Client: The target is an Ada DNA repair metal-binding domain-containing protein from Alphaproteobacteria: MHLDDDRLYAGLLERDAVLAGAALVCVTSTGIFCRLTCPARKPKRENCRFEPSVEACVAAGFRACKRCHPEGWQAGAQIFSPLAGSGSASASNP

The starting nanobody, numbered sequentially like the target, is: DVQLQESGGGLVQAGGSLRLSCAASGSTSSINFQGWWRQAPGKEREFVARINKDGDLDLADSVKGRFTISIDSAENTLALQMNRLKPEDTAVYYCFAYTSGPYWGQGTQVTVSS

Modelled complex:
């Protein structure tokens, strides 16, 4: 999936459930990774690194948040409906 | 870029202590956080301890009260003091540092015999 980080950050700020399956946020100032829907205080944009999996976060040296428990997070299906509809604007393969 | 060099691993009896060190060189002023992870044979890598640039500490529940993490900024050396060691602490211990990306040491073996 090719969502840019600004779009993911907007989803983090709003706890957007549609984007919750798209990525995890690694907070570079604390070394913790969280679900986009985490209830904790939202980090500054400059301290966010978005990763597609728990494994990627762990490989980069981030530990799971003790509030939102992202250890069991699994990437959702496409955050868009399948591209079966005609006239969809910006959709591309994930 | 950061280079990490670990030392201090070895064989120790249960109940004993070891002190691991990790010397960092290169662009060490850009480190946001650094710490230790460990990996036992056949298991996934496990978080042990982290210290952030601001001095905030985080330790895994399994090591709280037994392990202490510290940094000597004059020598750019990260230390892990491990007390009351148990056979379950046996693992390869990896130093790491995060700047704009992760840097990992080569690992040092810690073996705790019963």
């Amino acid at each position: 999936m090719h969502l840019d980080d600004d779009r993911l950050y907007a989803g983090l700020l709003e706890r957007d459930a549609v984007l919750a399956g798209a990525a995890l946020v690694c907070v570079t100032s604390t070394g913790i990774f969280c679900r986009l829907t985490c209830p904790a205080r939202k980090p500054k944009r400059e301290n966010c690194r978005f990763e597609p999996s728990v494994e990627a976060c762990v490989a980069a040296g981030f530990r799971a948040c003790k509030r939102c428990h992202p250890e069991g997070w699994q990437a959702g299906a496409q955050i868009f409906s399948p591209l079966a509809g005609s006239g969809s604007a910006s959709a591309s393969n994930p | 870029d950061v280079q990490l060099q670990e030392s201090g691993g070895g064989l120790v009896q249960a109940g004993g202590s070891l002190r691991l060190s990790c010397a960092a060189s290169g662009s060490t002023s850009s480190i946001n956080f650094q710490g230790w992870w460990r990996q036992a044979p056949g298991k996934e890598r496990e978080f042990v301890a982290r210290i952030n640039k601001d001095g905030d500490l985080d330790l895994a529940d399994s090591v709280k009260g037994r392990f202490t993490i510290s940094i000597d900024s004059a020598e750019n050396t990260l230390a892990l003091q491990m007390n009351r060691l148990k056979p379950e602490d046996t693992a390869v211990y990896y130093c790491f540092a995060y700047t704009s990306g992760p840097y990992w040491g080569q690992g040092t073996q810690v073996t705790v015999s019963s």

Consultant: All structures and binding effects here are model predictions, not experimental findings.

Client: Characterise the binding outcome of F33T with R50Q in the nanobody.

Consultant: Greatly impaired binding is predicted. In CDR1, F33 rests against target T28, G31 and F62, while R50 in CDR2 hydrogen-bonds to the target's T30 backbone. Both replacements are smaller, and the candidate finds no reliable pose. Either change could be responsible.

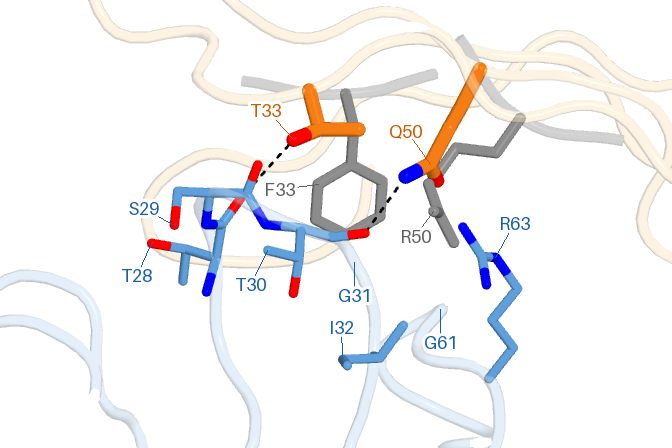
F33T and R50Q near target T28, T30 and G31, with old side chains gray, new ones orange and target residues blue. Each close-up shows one of several predicted models, with close polar atoms joined by dashes; the text goes by what most predictions agree on, which may be fewer bonds.

Client: Quick sanity check on F33Y with G101Q: gain, loss, or wash?

Consultant: A large predicted loss, with no dependable pose. Tyrosine adds a hydroxyl to a packed ring, and glutamine adds bulk where CDR3 grazes target R49. Either might crowd the interface.

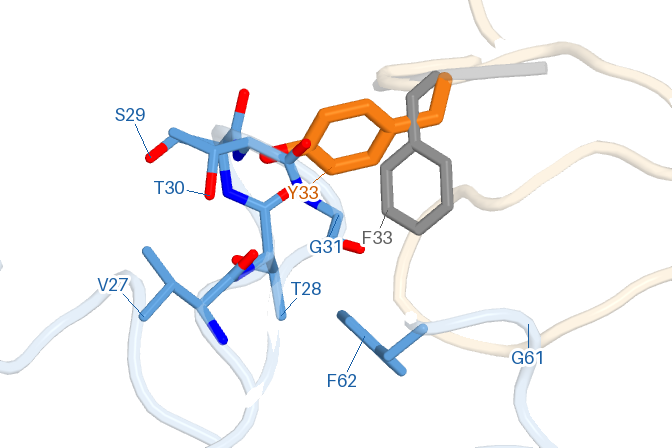
F33Y overlaid on the template's pose, near target T28, G31 and F62.

Client: Should I expect F33W alone to boost binding?

Consultant: No, expect a steep decline. The model cannot place this candidate with confidence. Tryptophan is still aromatic, so I infer that the space beside target G31 and F62 demands phenylalanine's particular size and shape.

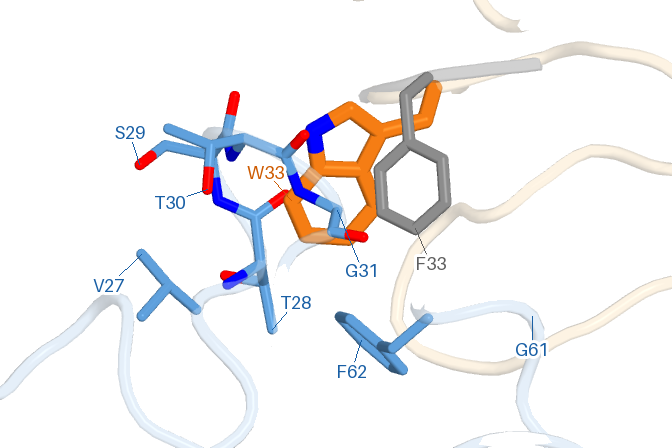
F33W overlaid on the template's pose, near target G31 and F62.

Client: Does the N32D, F33Y candidate bind more tightly than the template?

Consultant: No; predicted binding is much weaker, and the pose is uncertain. N32 only brushes target T28, and aspartate puts a charge there. Both tyrosine candidates fare badly, which casts suspicion on F33Y without isolating it.

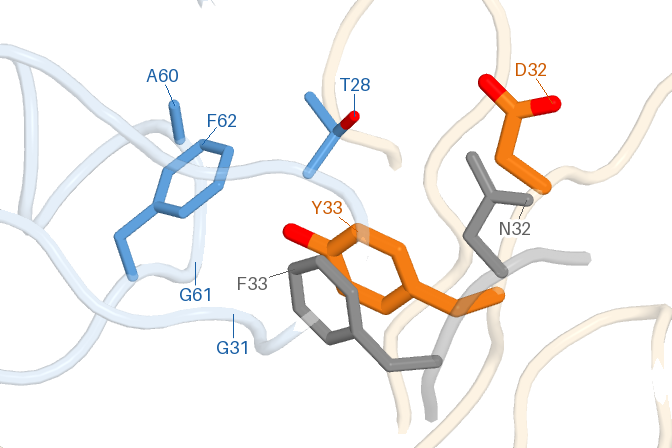
N32D and F33Y near target T28, G31 and F62.

Client: How would you characterise Y98R?

Consultant: Impaired binding, by prediction. In CDR3, Y98 lies against target T28 and F62 and hydrogen-bonds to target R49. Arginine yields no settled pose, perhaps because it removes the ring and brings positive charge near R49.

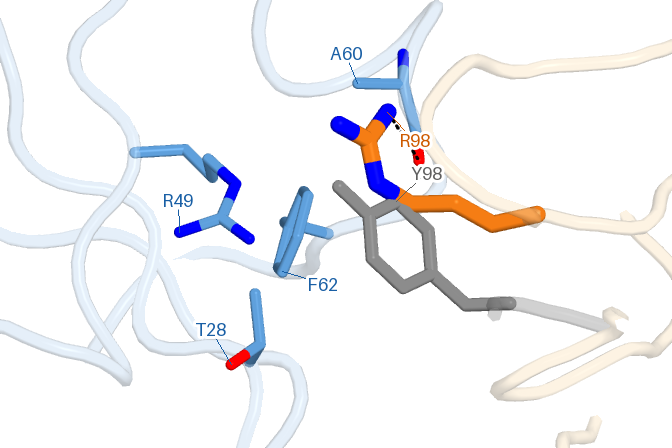
Y98R near target T28, R49 and F62.

Client: Y98A with P102I: gain, loss, or wash?

Consultant: A heavy loss in the model, without a credible pose. Alanine removes the ring that meets target T28 and F62, while isoleucine replaces the CDR3 proline resting on target A60. Both could matter.

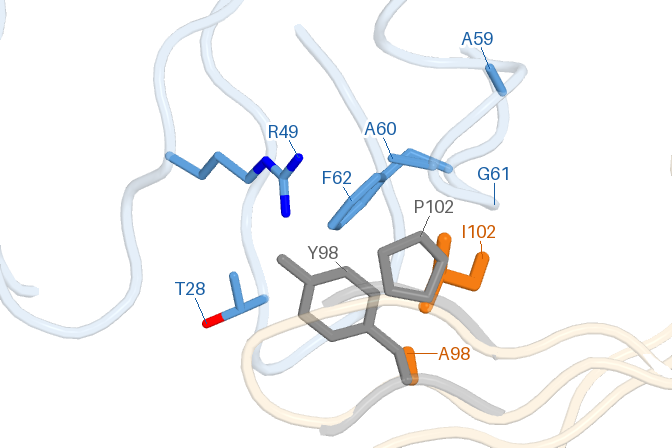
Y98A and P102I overlaid on the template's pose, near target T28, A60 and F62.

Client: Should F33P with L59F boost binding?

Consultant: No, expect a sharp decline, with no clear docking. Proline gives up the ring against target F62 and constrains the CDR1 backbone. L59 in CDR2 merely skims target R63 and K66, so I suspect F33P, though the pair cannot prove it.

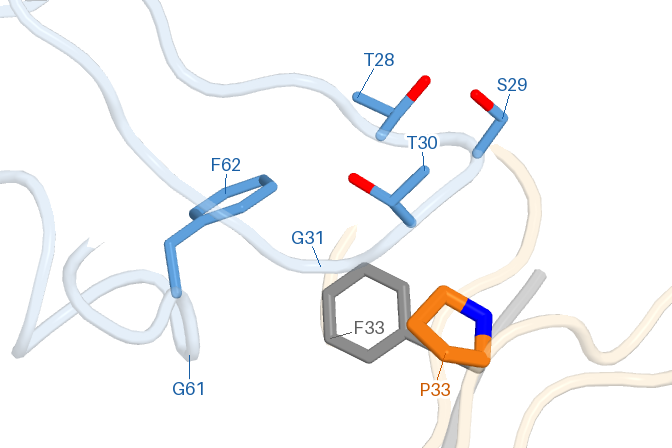
F33P near target T28, G31 and F62.

Client: Does D58N with P102L bind more tightly?

Consultant: No; computed binding is far weaker, and placement is unreliable. D58 in CDR2 forms a salt bridge with target R63, which neutral asparagine cannot reproduce. Leucine also disturbs the proline site beside target A60, so the blame stays unassigned.

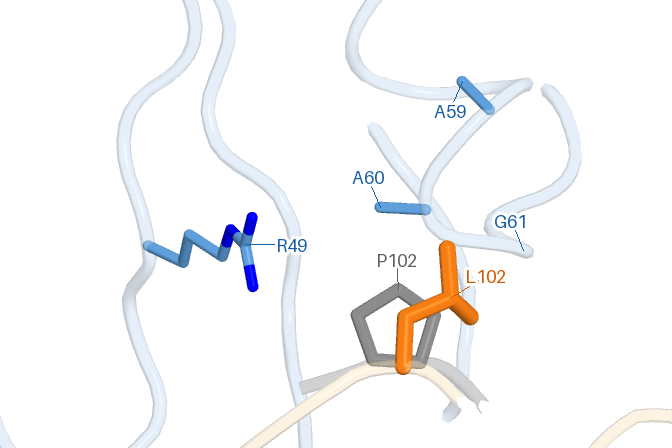
P102L overlaid on the template's pose, near target A59 and A60.

Client: Characterise G101I with P102N.

Consultant: Severely impaired binding is predicted, with no trustworthy pose. Glycine and proline have distinctive backbone preferences, so replacing both may reshape the stretch of CDR3 facing target R49 and A60.

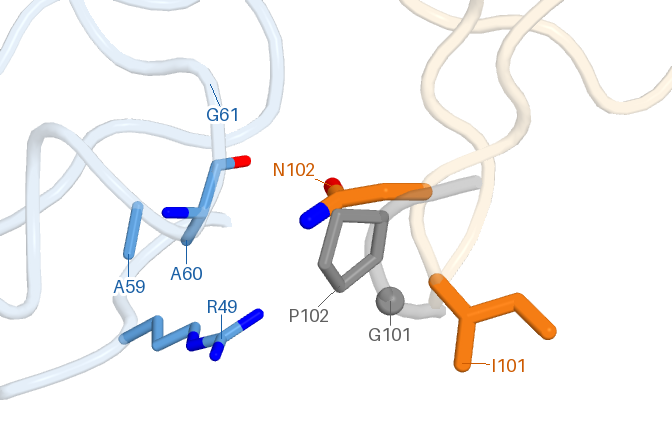
G101I and P102N near target R49 and A60.

Client: Is Y98L a gain, loss, or wash?

Consultant: A large predicted loss, and the pose becomes doubtful. Leucine is hydrophobic but has neither a flat ring for target T28 and F62 nor a hydroxyl for target R49. Hydrophobicity alone seems insufficient.

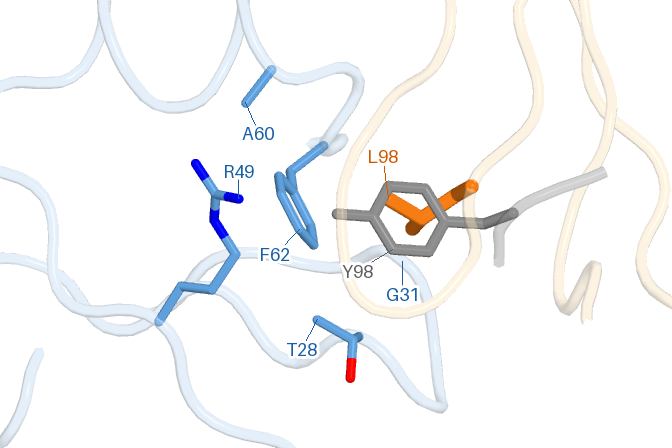
Y98L near target T28, R49 and F62.

Client: Should I expect a boost from D58Y with S100P?

Consultant: No, expect a major decline, with no convincing pose. Tyrosine forfeits the charge pairing with target R63, and proline restricts CDR3 where serine just reaches target R49. Their effects cannot be separated.

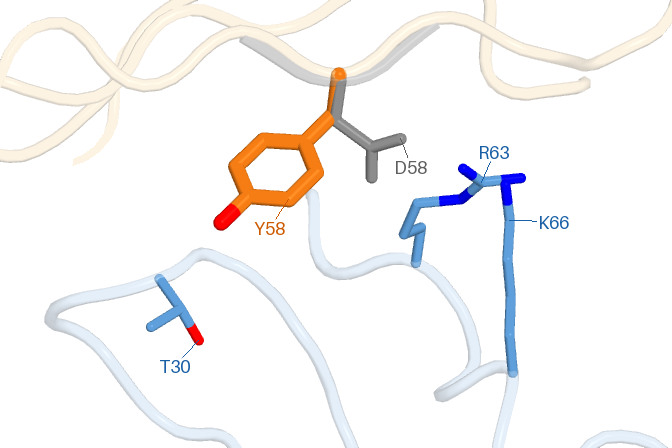
D58Y overlaid on the template's pose, near target R63 and K66.

Client: Does F96I with S100Q bind more tightly?

Consultant: Yes, it is predicted to bind more tightly, and it becomes the template. In CDR3, isoleucine sits against target G61 as phenylalanine does, and glutamine grazes target R49 as serine does. These contacts don't explain the gain or assign it to either change.

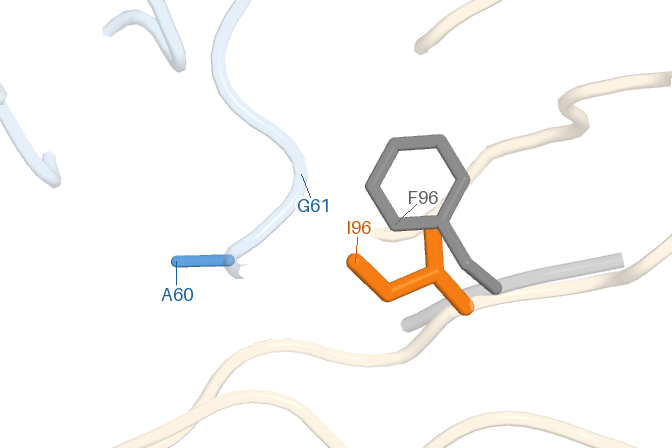
F96I near target A60 and G61.

Client: Characterise N52L with Y98E.

Consultant: Greatly impaired binding in the model, with no stable placement. In this template, N52 in CDR2 hydrogen-bonds to the target's S29 backbone, which leucine's side chain cannot do. Glutamate meanwhile replaces the ring on target T28 and F62 with a charge. Either could be costly.

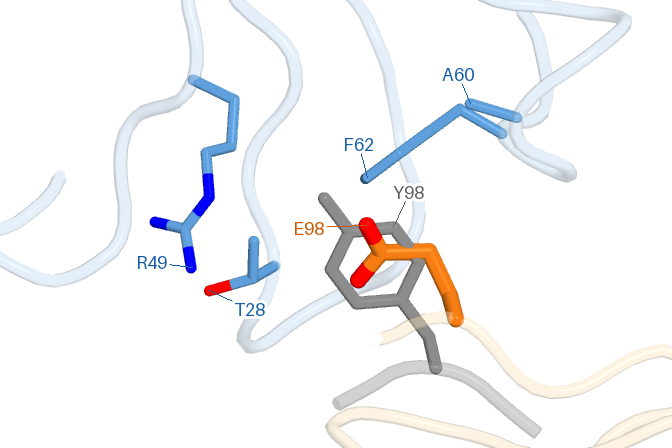
Y98E near target T28, R49 and F62.

Client: Quick check on I96S: gain, loss, or wash?

Consultant: A predicted wash, so I96 stays. Serine loses isoleucine's contact with target G61 and makes no steady replacement, suggesting that this contact contributes little.

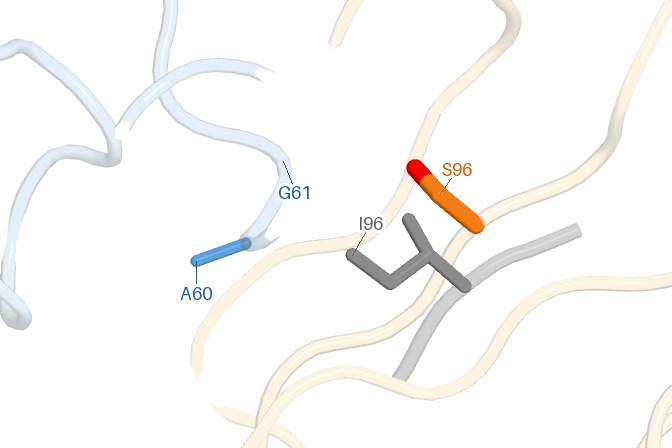
I96S near target A60 and G61.

Client: Should D58H boost binding?

Consultant: No, expect a steep decline, with the pose unresolved. Histidine lacks the negative charge that pairs with target R63. As a lone change, it is the best evidence that this salt bridge helps anchor the nanobody.

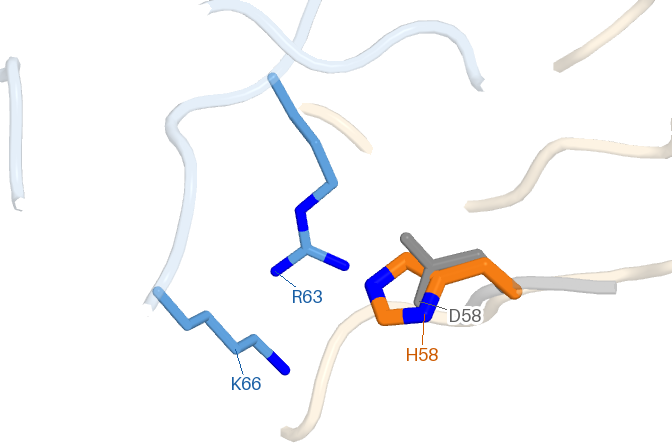
D58H overlaid on the template's pose, near target R63 and K66.

Client: Does P102I by itself bind more tightly?

Consultant: No; modelled binding is far weaker, with no reliable pose. Isoleucine could also offer a hydrophobic surface to target A60, so proline's compact shape or backbone constraint probably matters. That fits the leucine and asparagine candidates too.

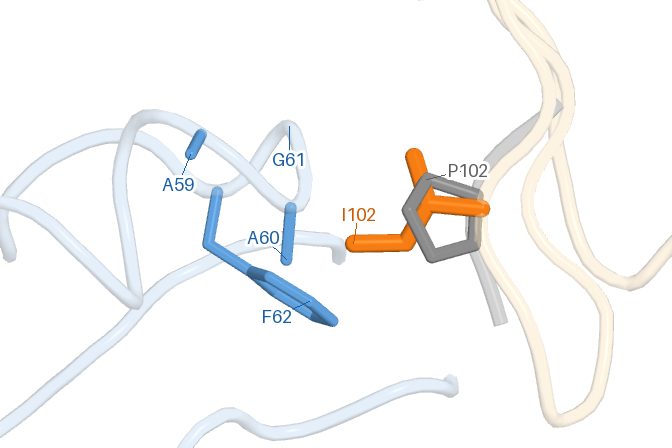
P102I overlaid on the template's pose, near target A59 and A60.

Client: Characterise the outcome of N32Y.

Consultant: Improved binding is predicted, and this becomes the template. Asparagine only brushes target T28, whereas tyrosine packs against it. The broader side chain plausibly turns a marginal contact into a useful one.

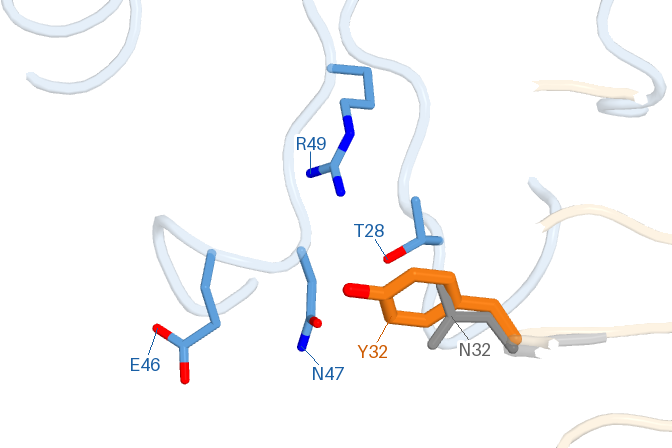
N32Y near target T28 and R49.

Client: Q34R with Y98F: gain, loss, or wash?

Consultant: A predicted loss. Position 34 in CDR1 makes no steady target contact either way. F98 keeps target T28 and F62 and adds R49, and the binder's Q100 gains a backbone hydrogen bond with that arginine. However, the binder's R50 stops packing against target T30, and N52 loses its bond to target S29. Those losses may outweigh the gains, but neither change is isolated.

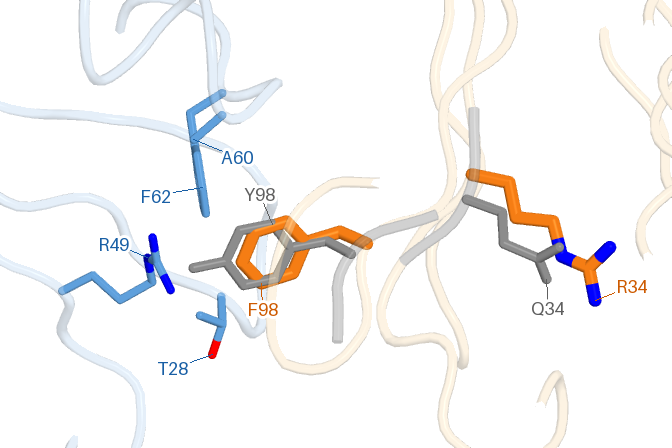
Q34R and Y98F, with target T28, R49 and F62.

Client: Should I expect R50N with Q100G to boost binding?

Consultant: Yes, a boost is predicted, and both changes carry forward. R50 lies near target R63, positive beside positive. Asparagine gives up some packing on target T30 and G31 but keeps the hydrogen bond to T30's backbone and removes the like charge. That relief may explain the gain, although Q100G could contribute, even with no steady target contact before or after.

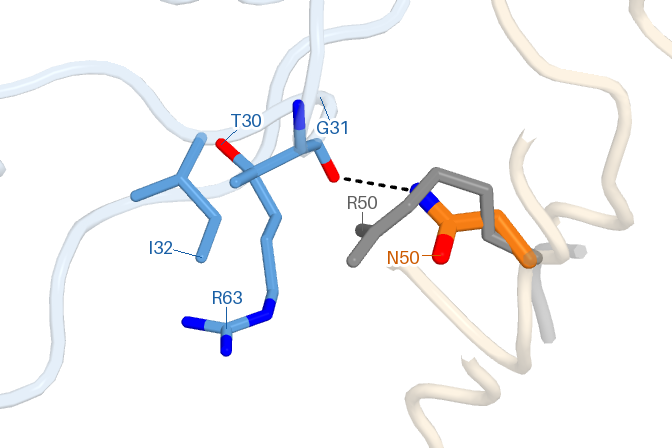
R50N near target T30, G31 and R63.

Client: Which design is best overall?

Consultant: That candidate, which differs from the start by N32Y, R50N, F96I and S100G. It has a confidently modelled interface and far better predicted binding: DVQLQESGGGLVQAGGSLRLSCAASGSTSSIYFQGWWRQAPGKEREFVANINKDGDLDLADSVKGRFTISIDSAENTLALQMNRLKPEDTAVYYCIAYTGGPYWGQGTQVTVSS

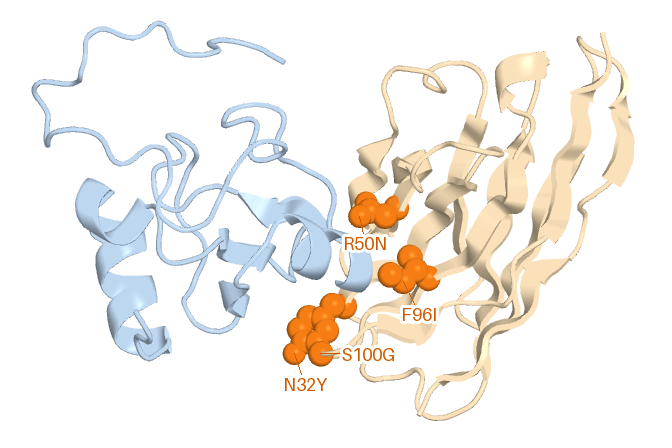
The final complex, with the target pale blue, the binder pale orange and side chains differing from the start as orange spheres.

Client: What does this target want from a binder?

Consultant: The predictions favor aromatic side chains around target T28, G31 and F62: tyrosine at binder position 32, phenylalanine at 33 and tyrosine at 98. They favor aspartate at 58 to pair with target R63, and proline at 102 against target A60. Asparagines at 50 and 52 supply hydrogen bonds to the backbone of the target's S29–T30 loop.

The binder's framework also contributes, though no candidate changes it. W37 and W104 cover the target's surface around G61, F47 meets target R63, and D61 pairs with target K66.

Position 96 appears tolerant, and 100 needs no steady contact. The predictions argue against replacing F33, removing the ring at 98, the negative charge at 58 or the proline at 102, and, more tentatively, against positive charge beside target R63.